Side-chain substitutions in a minibinder against MraZ

The target is MraZ, a bacterial transcriptional regulator. Its site is built mainly from helices and loops, with aromatic and aliphatic side chains lying among lysines and acidic residues.

Target sequence: MLKGEYSHNIDAKGRLIIPAKFRDDLGEHFVITKGMENCLYVYPEAEWTAFEEKLNALPTTTDKKARAFAYFFQGSAADGDLDKQGRTLIPSVLRTFAHLDKEVVFIGMGKRAEIWDKARWDEKNAEVELNIEDIASDMEESGFSI

Starting binder, 66 residues with three helices: SAAEREERAEDIYWQLLVQYLMASDRAAMERVADGLRAFLARYPDSEYYDSAQDILAAQEERIRRQ

All structures and binding effects here are computed, not measured. Each step makes substitutions in the working design, the best binder so far, and is judged against it.

1. Does p.Ala38Leu/p.Ser51Ala reduce the binder's affinity for the target? Binder Ala38 rests against target Ile146, and binder Ser51 hydrogen-bonds to target Asp63. Yes, predicted affinity decreases. The leucine finds no lasting contact, and the alanine only grazes target Pro59 and Asp63. Losing the hydroxyl may matter, but either substitution could be responsible.

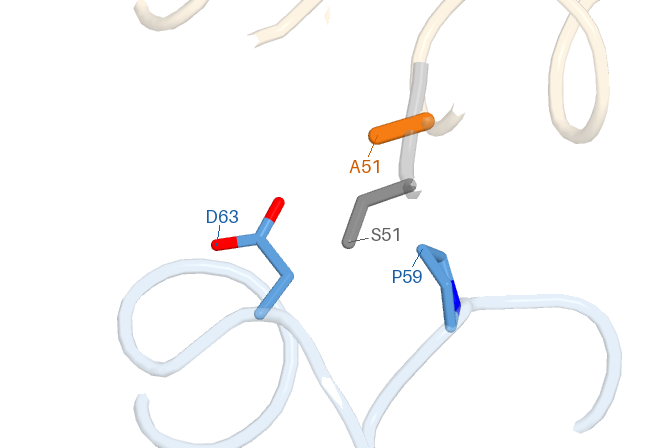
Binder p.Ser51Ala beside target Pro59 and Asp63, with the old side chain gray, the new one orange and target residues blue. In every panel, a dashed line is a polar contact in that particular model; the discussion ignores those that don't recur across predictions.

2. Does p.Leu21Asn strengthen or weaken the complex? In helix 1, binder Leu21 nestles against target Lys54, Leu55 and Phe69. The substitution greatly weakens the predicted complex. No reliable binding arrangement emerges, probably because a polar amide suits this greasy patch poorly.

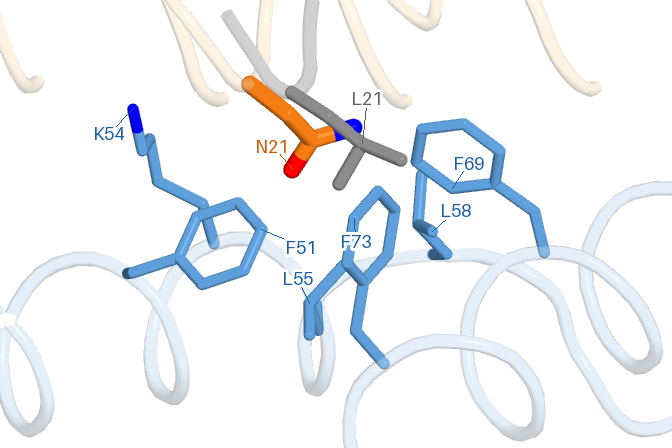
Binder p.Leu21Asn among target Phe51, Lys54, Leu55 and Phe69.

3. If we introduce p.Tyr48Lys, should we expect the binder to improve? Its Tyr48, in helix 3, lies against target Lys65. No, expect a decline. The new lysine forms a salt bridge with target Asp63, but binder Glu10, Tyr13 and Leu17 lose packing around target Asp63 and Lys65, which may outweigh the gain.

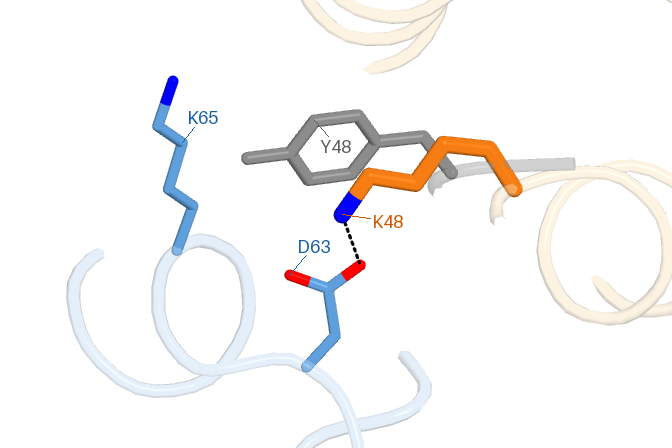
Binder p.Tyr48Lys with target Asp63 and Lys65.

4. Does p.Met22Val/p.Arg62Lys reduce affinity? Binder Met22 meets target Tyr41, Phe51 and Phe73, while binder Arg62 touches target Lys54. Yes, computed affinity falls. The binder's placement becomes uncertain, so contacts cannot explain why. Valine may be too short to reach the aromatic cluster, though it is not tested alone.

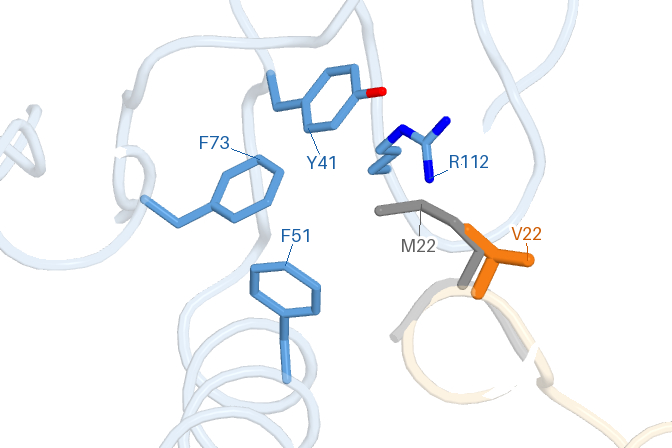
Binder p.Met22Val with target Tyr41, Phe51 and Phe73.

5. Does p.Asp34Asn strengthen or weaken the complex? Binder Asp34, in helix 2, just brushes target Ile146. It is predicted to do neither. Asparagine makes no persistent contact, suggesting that this charge matters little. The starting binder remains the working design.

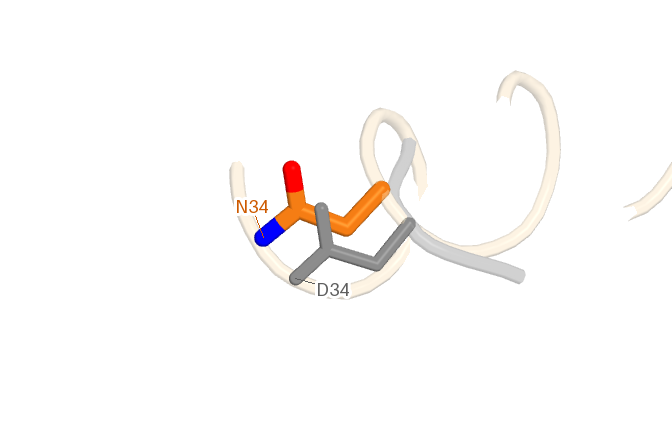
Binder p.Asp34Asn, with no target residue near enough to draw.

6. Should we expect p.Arg62Leu to improve the binder? Its Arg62, in helix 3, leans on target Lys54. Yes, improvement is expected, and the substitution joins the working design. Leucine touches the same lysine, plausibly keeping contact with its hydrocarbon stem while removing repulsion between positive charges.

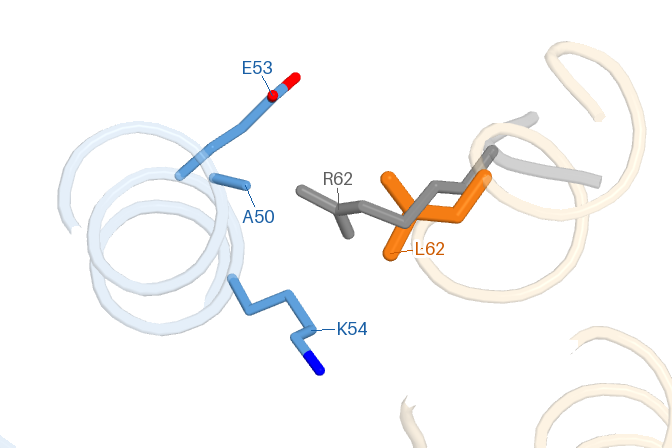
Binder p.Arg62Leu with target Ala50, Glu53 and Lys54.

7. Does p.Tyr20Glu reduce affinity? Binder Tyr20, in helix 1, lies against target Lys54 and Leu58 and hydrogen-bonds to that lysine's backbone. Yes, predicted affinity drops sharply. The binder can no longer be placed with confidence. Glutamate lacks both the ring and the hydrogen-bond donor, which likely accounts for the loss.

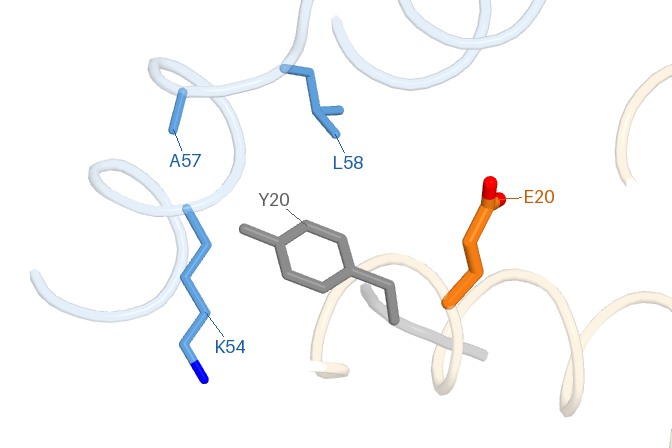
Binder p.Tyr20Glu with target Lys54, Ala57 and Leu58.

8. Does p.Arg31Ile strengthen or weaken the complex? Binder Arg31, in helix 2, scarcely reaches target Phe144. Neither, by prediction, so the working design stands. Isoleucine has no stable partner, and the position seems too peripheral for a hydrophobic side chain to help.

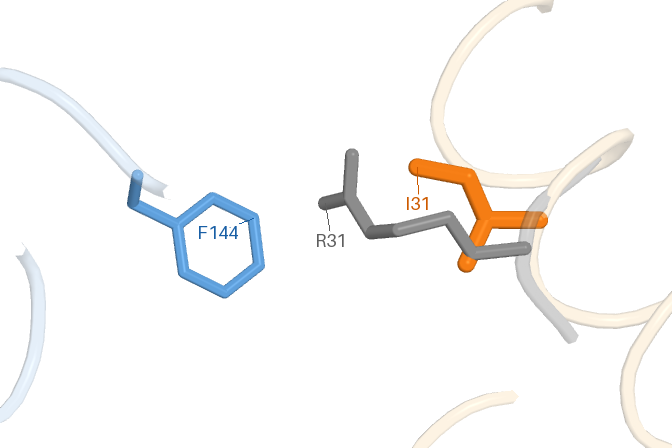
Binder p.Arg31Ile with target Phe144.

9. If we introduce p.Leu17Val/p.Tyr20Gln, should the binder improve? Its Leu17 contacts target Lys65 and Phe69, and its Tyr20 contacts target Lys54 and Leu58. No, expect a decline. Valine touches target Leu58 instead, while glutamine stays against target Lys54 but hydrogen-bonds through its own backbone. Binder Tyr13 also releases target Asp63. The smaller side chains seem to shift the helix, and new contacts elsewhere do not compensate.

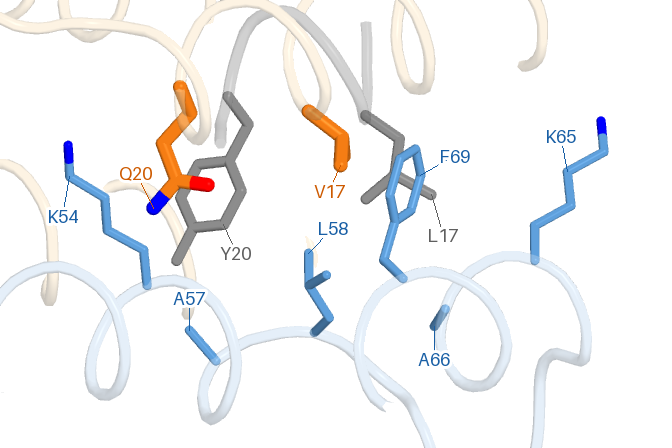
Binder p.Leu17Val/p.Tyr20Gln with target Lys54, Leu58, Lys65 and Phe69.

10. Does p.Leu17Phe/p.Ser51Gly reduce affinity? Binder Leu17 sits against target Lys65 and Phe69, and binder Ser51 hydrogen-bonds to target Asp63. Yes, modelled affinity falls steeply. No dependable picture of the complex results. Phenylalanine may crowd the interface, while glycine removes a hydroxyl and may loosen helix 3.

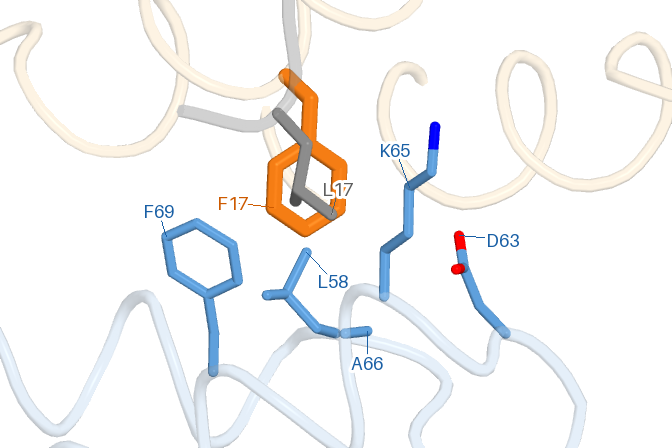
Binder p.Leu17Phe with target Leu58, Lys65, Ala66 and Phe69.

11. Does p.Trp14Tyr/p.Ser51Lys strengthen or weaken the complex? Binder Trp14, in helix 1, covers target Lys65 and Phe69, while binder Ser51 bonds to target Asp63. The pair weakens the modelled complex. Both new residues engage target Asp63, tyrosine by hydrogen bond and lysine by salt bridge, but binder Tyr13 loses its hold there. Competition for the aspartate may contribute, as may the new tyrosine's lack of contact with target Phe69.

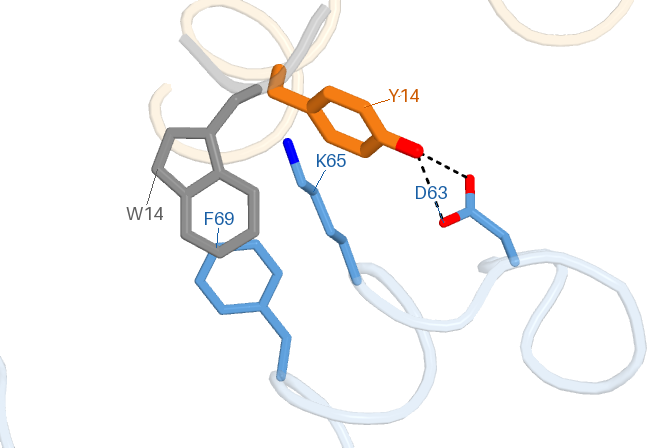
Binder p.Trp14Tyr with target Asp63, Lys65 and Phe69.

12. Should we expect improvement from p.Tyr13Asp/p.Ser24Trp? Binder Tyr13 hydrogen-bonds to target Asp63 and touches target Lys65, while the backbone of binder loop residue Ser24 bonds to target Lys111. No, expect a large decline. Aspartate makes no lasting contact, and tryptophan touches target Lys111 without the hydrogen bond. Repulsion from target Asp63 is plausible, although the two effects cannot be separated.

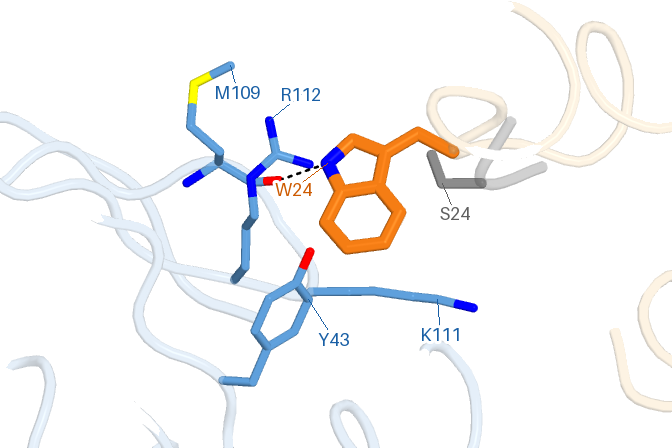
Binder p.Ser24Trp with target Tyr43, Met109, Lys111 and Arg112.

13. Does p.Tyr20Trp reduce affinity? Binder Tyr20 rests on target Lys54 and Leu58, offering its hydroxyl to the lysine's backbone. Yes, predicted affinity decreases greatly. Tryptophan additionally reaches target Ala57 but loses that side-chain bond, and binder Leu21 loses its backbone bond to target Lys54 and its contact with target Leu55. The larger ring appears to unseat its neighbour.

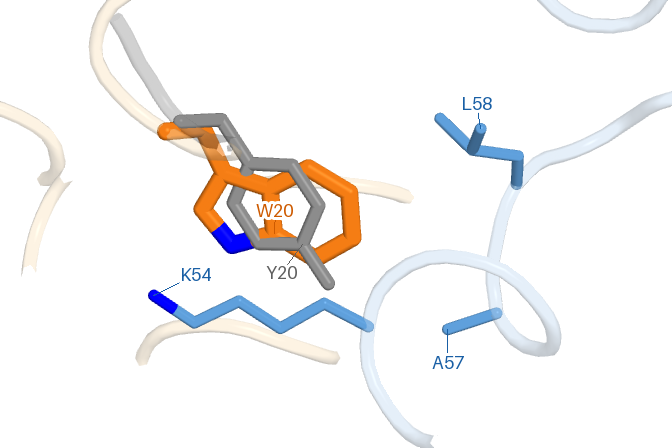
Binder p.Tyr20Trp with target Lys54, Ala57 and Leu58.

14. Does p.Asp54Thr strengthen or weaken the complex? Binder Asp54, in helix 3, only skims target Pro59. The substitution strengthens the predicted complex and enters the working design. Threonine settles against the proline, whose nonpolar ring probably suits a methyl group better than a carboxylate.

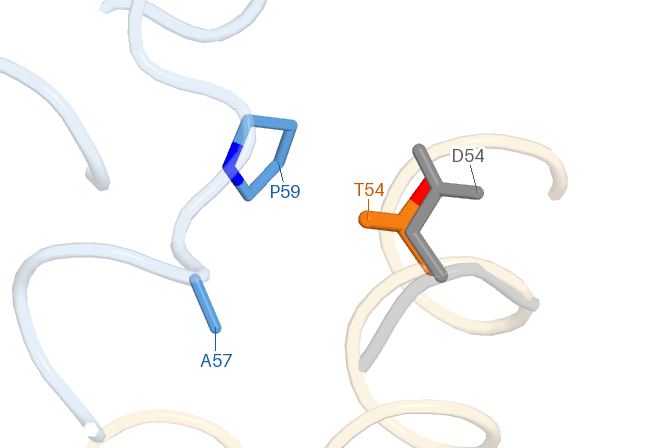
Binder p.Asp54Thr with target Ala57 and Pro59.

15. If we introduce p.Trp14Val/p.Val18Ile, should the binder improve? Both old residues touch target Phe69, and the tryptophan also meets target Lys65. Yes, improvement is expected, and both substitutions are carried forward. The partners stay the same, so contacts alone do not explain the gain. The pair may simply fit around the phenyl ring more snugly.

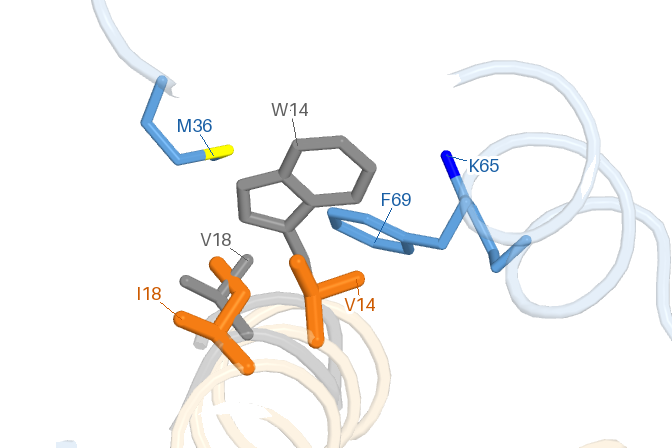
Binder p.Trp14Val/p.Val18Ile with target Met36, Lys65 and Phe69.

16. Does p.Leu17Trp/p.Arg42Phe reduce affinity? Binder Leu17 now contacts target Leu58, Lys65 and Phe69, and binder Arg42, in helix 2, hydrogen-bonds to the backbone of target Ile146. Yes, computed affinity falls markedly. Phenylalanine finds no stable partner. Tryptophan adds target Ala66, but binder Tyr48 and Ser51 lose packing, suggesting that its bulk displaces helix 3.

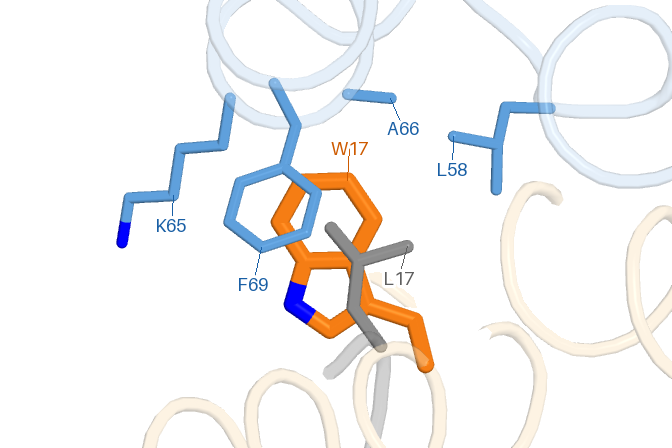
Binder p.Leu17Trp with target Leu58, Lys65, Ala66 and Phe69.

17. Does p.Arg42Asn strengthen or weaken the complex? Binder Arg42 bonds to the backbone of target Ile146. It is predicted to do neither, so arginine stays. Asparagine loses the bond at no evident cost, which points toward tryptophan as the main problem in step 16.

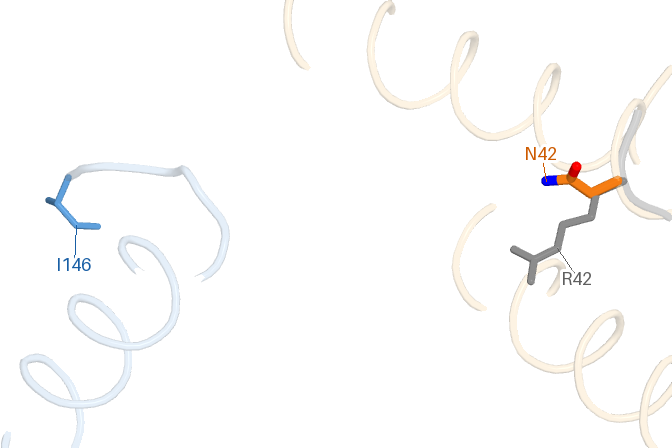
Binder p.Arg42Asn with target Ile146.

18. Should we expect p.Ile18Leu/p.Tyr20Gln to improve the binder? Its Ile18 touches target Phe69, and its Tyr20 holds target Lys54 and Leu58. No, expect a steep decline. Leucine keeps target Phe69 and adds target Met36, but glutamine retains only a bond from its own backbone to target Lys54. Losing tyrosine is the likelier cause, given steps 7 and 13, though it is not isolated here.

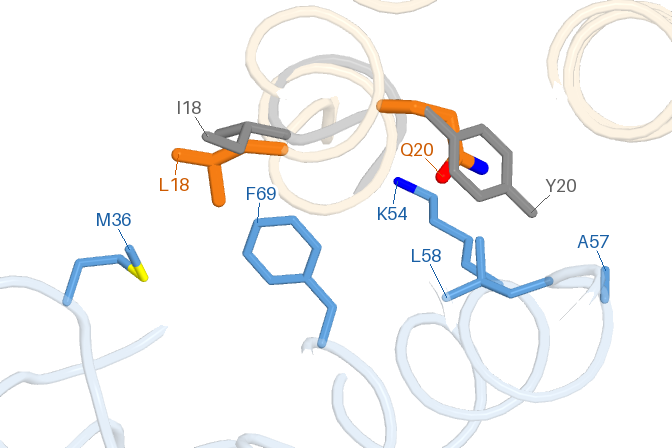
Binder p.Ile18Leu/p.Tyr20Gln with target Met36, Lys54, Leu58 and Phe69.

The best design overall comes from step 15, carries p.Trp14Val/p.Val18Ile/p.Asp54Thr/p.Arg62Leu, and is predicted to bind far better than the start, with a confidently modelled interface.

Final sequence: SAAEREERAEDIYVQLLIQYLMASDRAAMERVADGLRAFLARYPDSEYYDSAQTILAAQEELIRRQ

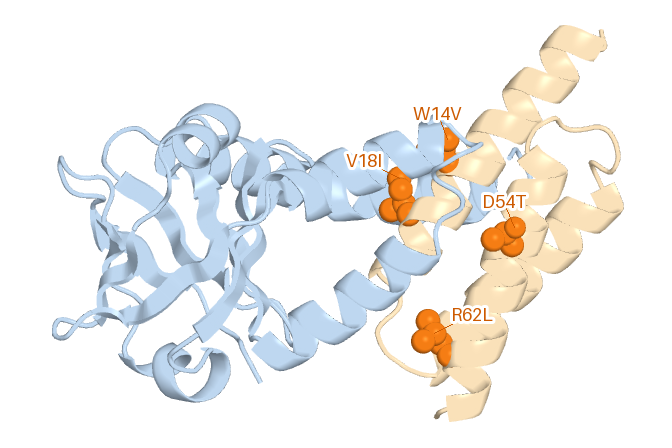
The whole final complex, with the target pale blue, the binder pale orange and side chains that differ from the start as orange spheres.

Against MraZ, the predictions favor moderately sized hydrophobic side chains along binder helix 1. Binder Val14, Leu17, Ile18 and Leu21 gather around target Phe69, and binder Met22 reaches target Tyr41, Phe51 and Phe73. Tyrosine is preferred at binder position 20, where it supplies both a ring and a hydroxyl. Binder Tyr13 and Ser51 offer hydroxyls to target Asp63, and binder Tyr48 rests on target Lys65. Farther along helix 3, uncharged residues are favored: binder Thr54 against target Pro59, and binder Leu62 against target Lys54.

The predictions argue against replacing binder Tyr20, or placing asparagine at binder position 21 or lysine at 48. Paired substitutions also suggest avoiding aromatic bulk at 17, an acid at 13 and a short side chain at 22. The single substitutions tried at positions 31, 34 and 42 of binder helix 2 make little predicted difference.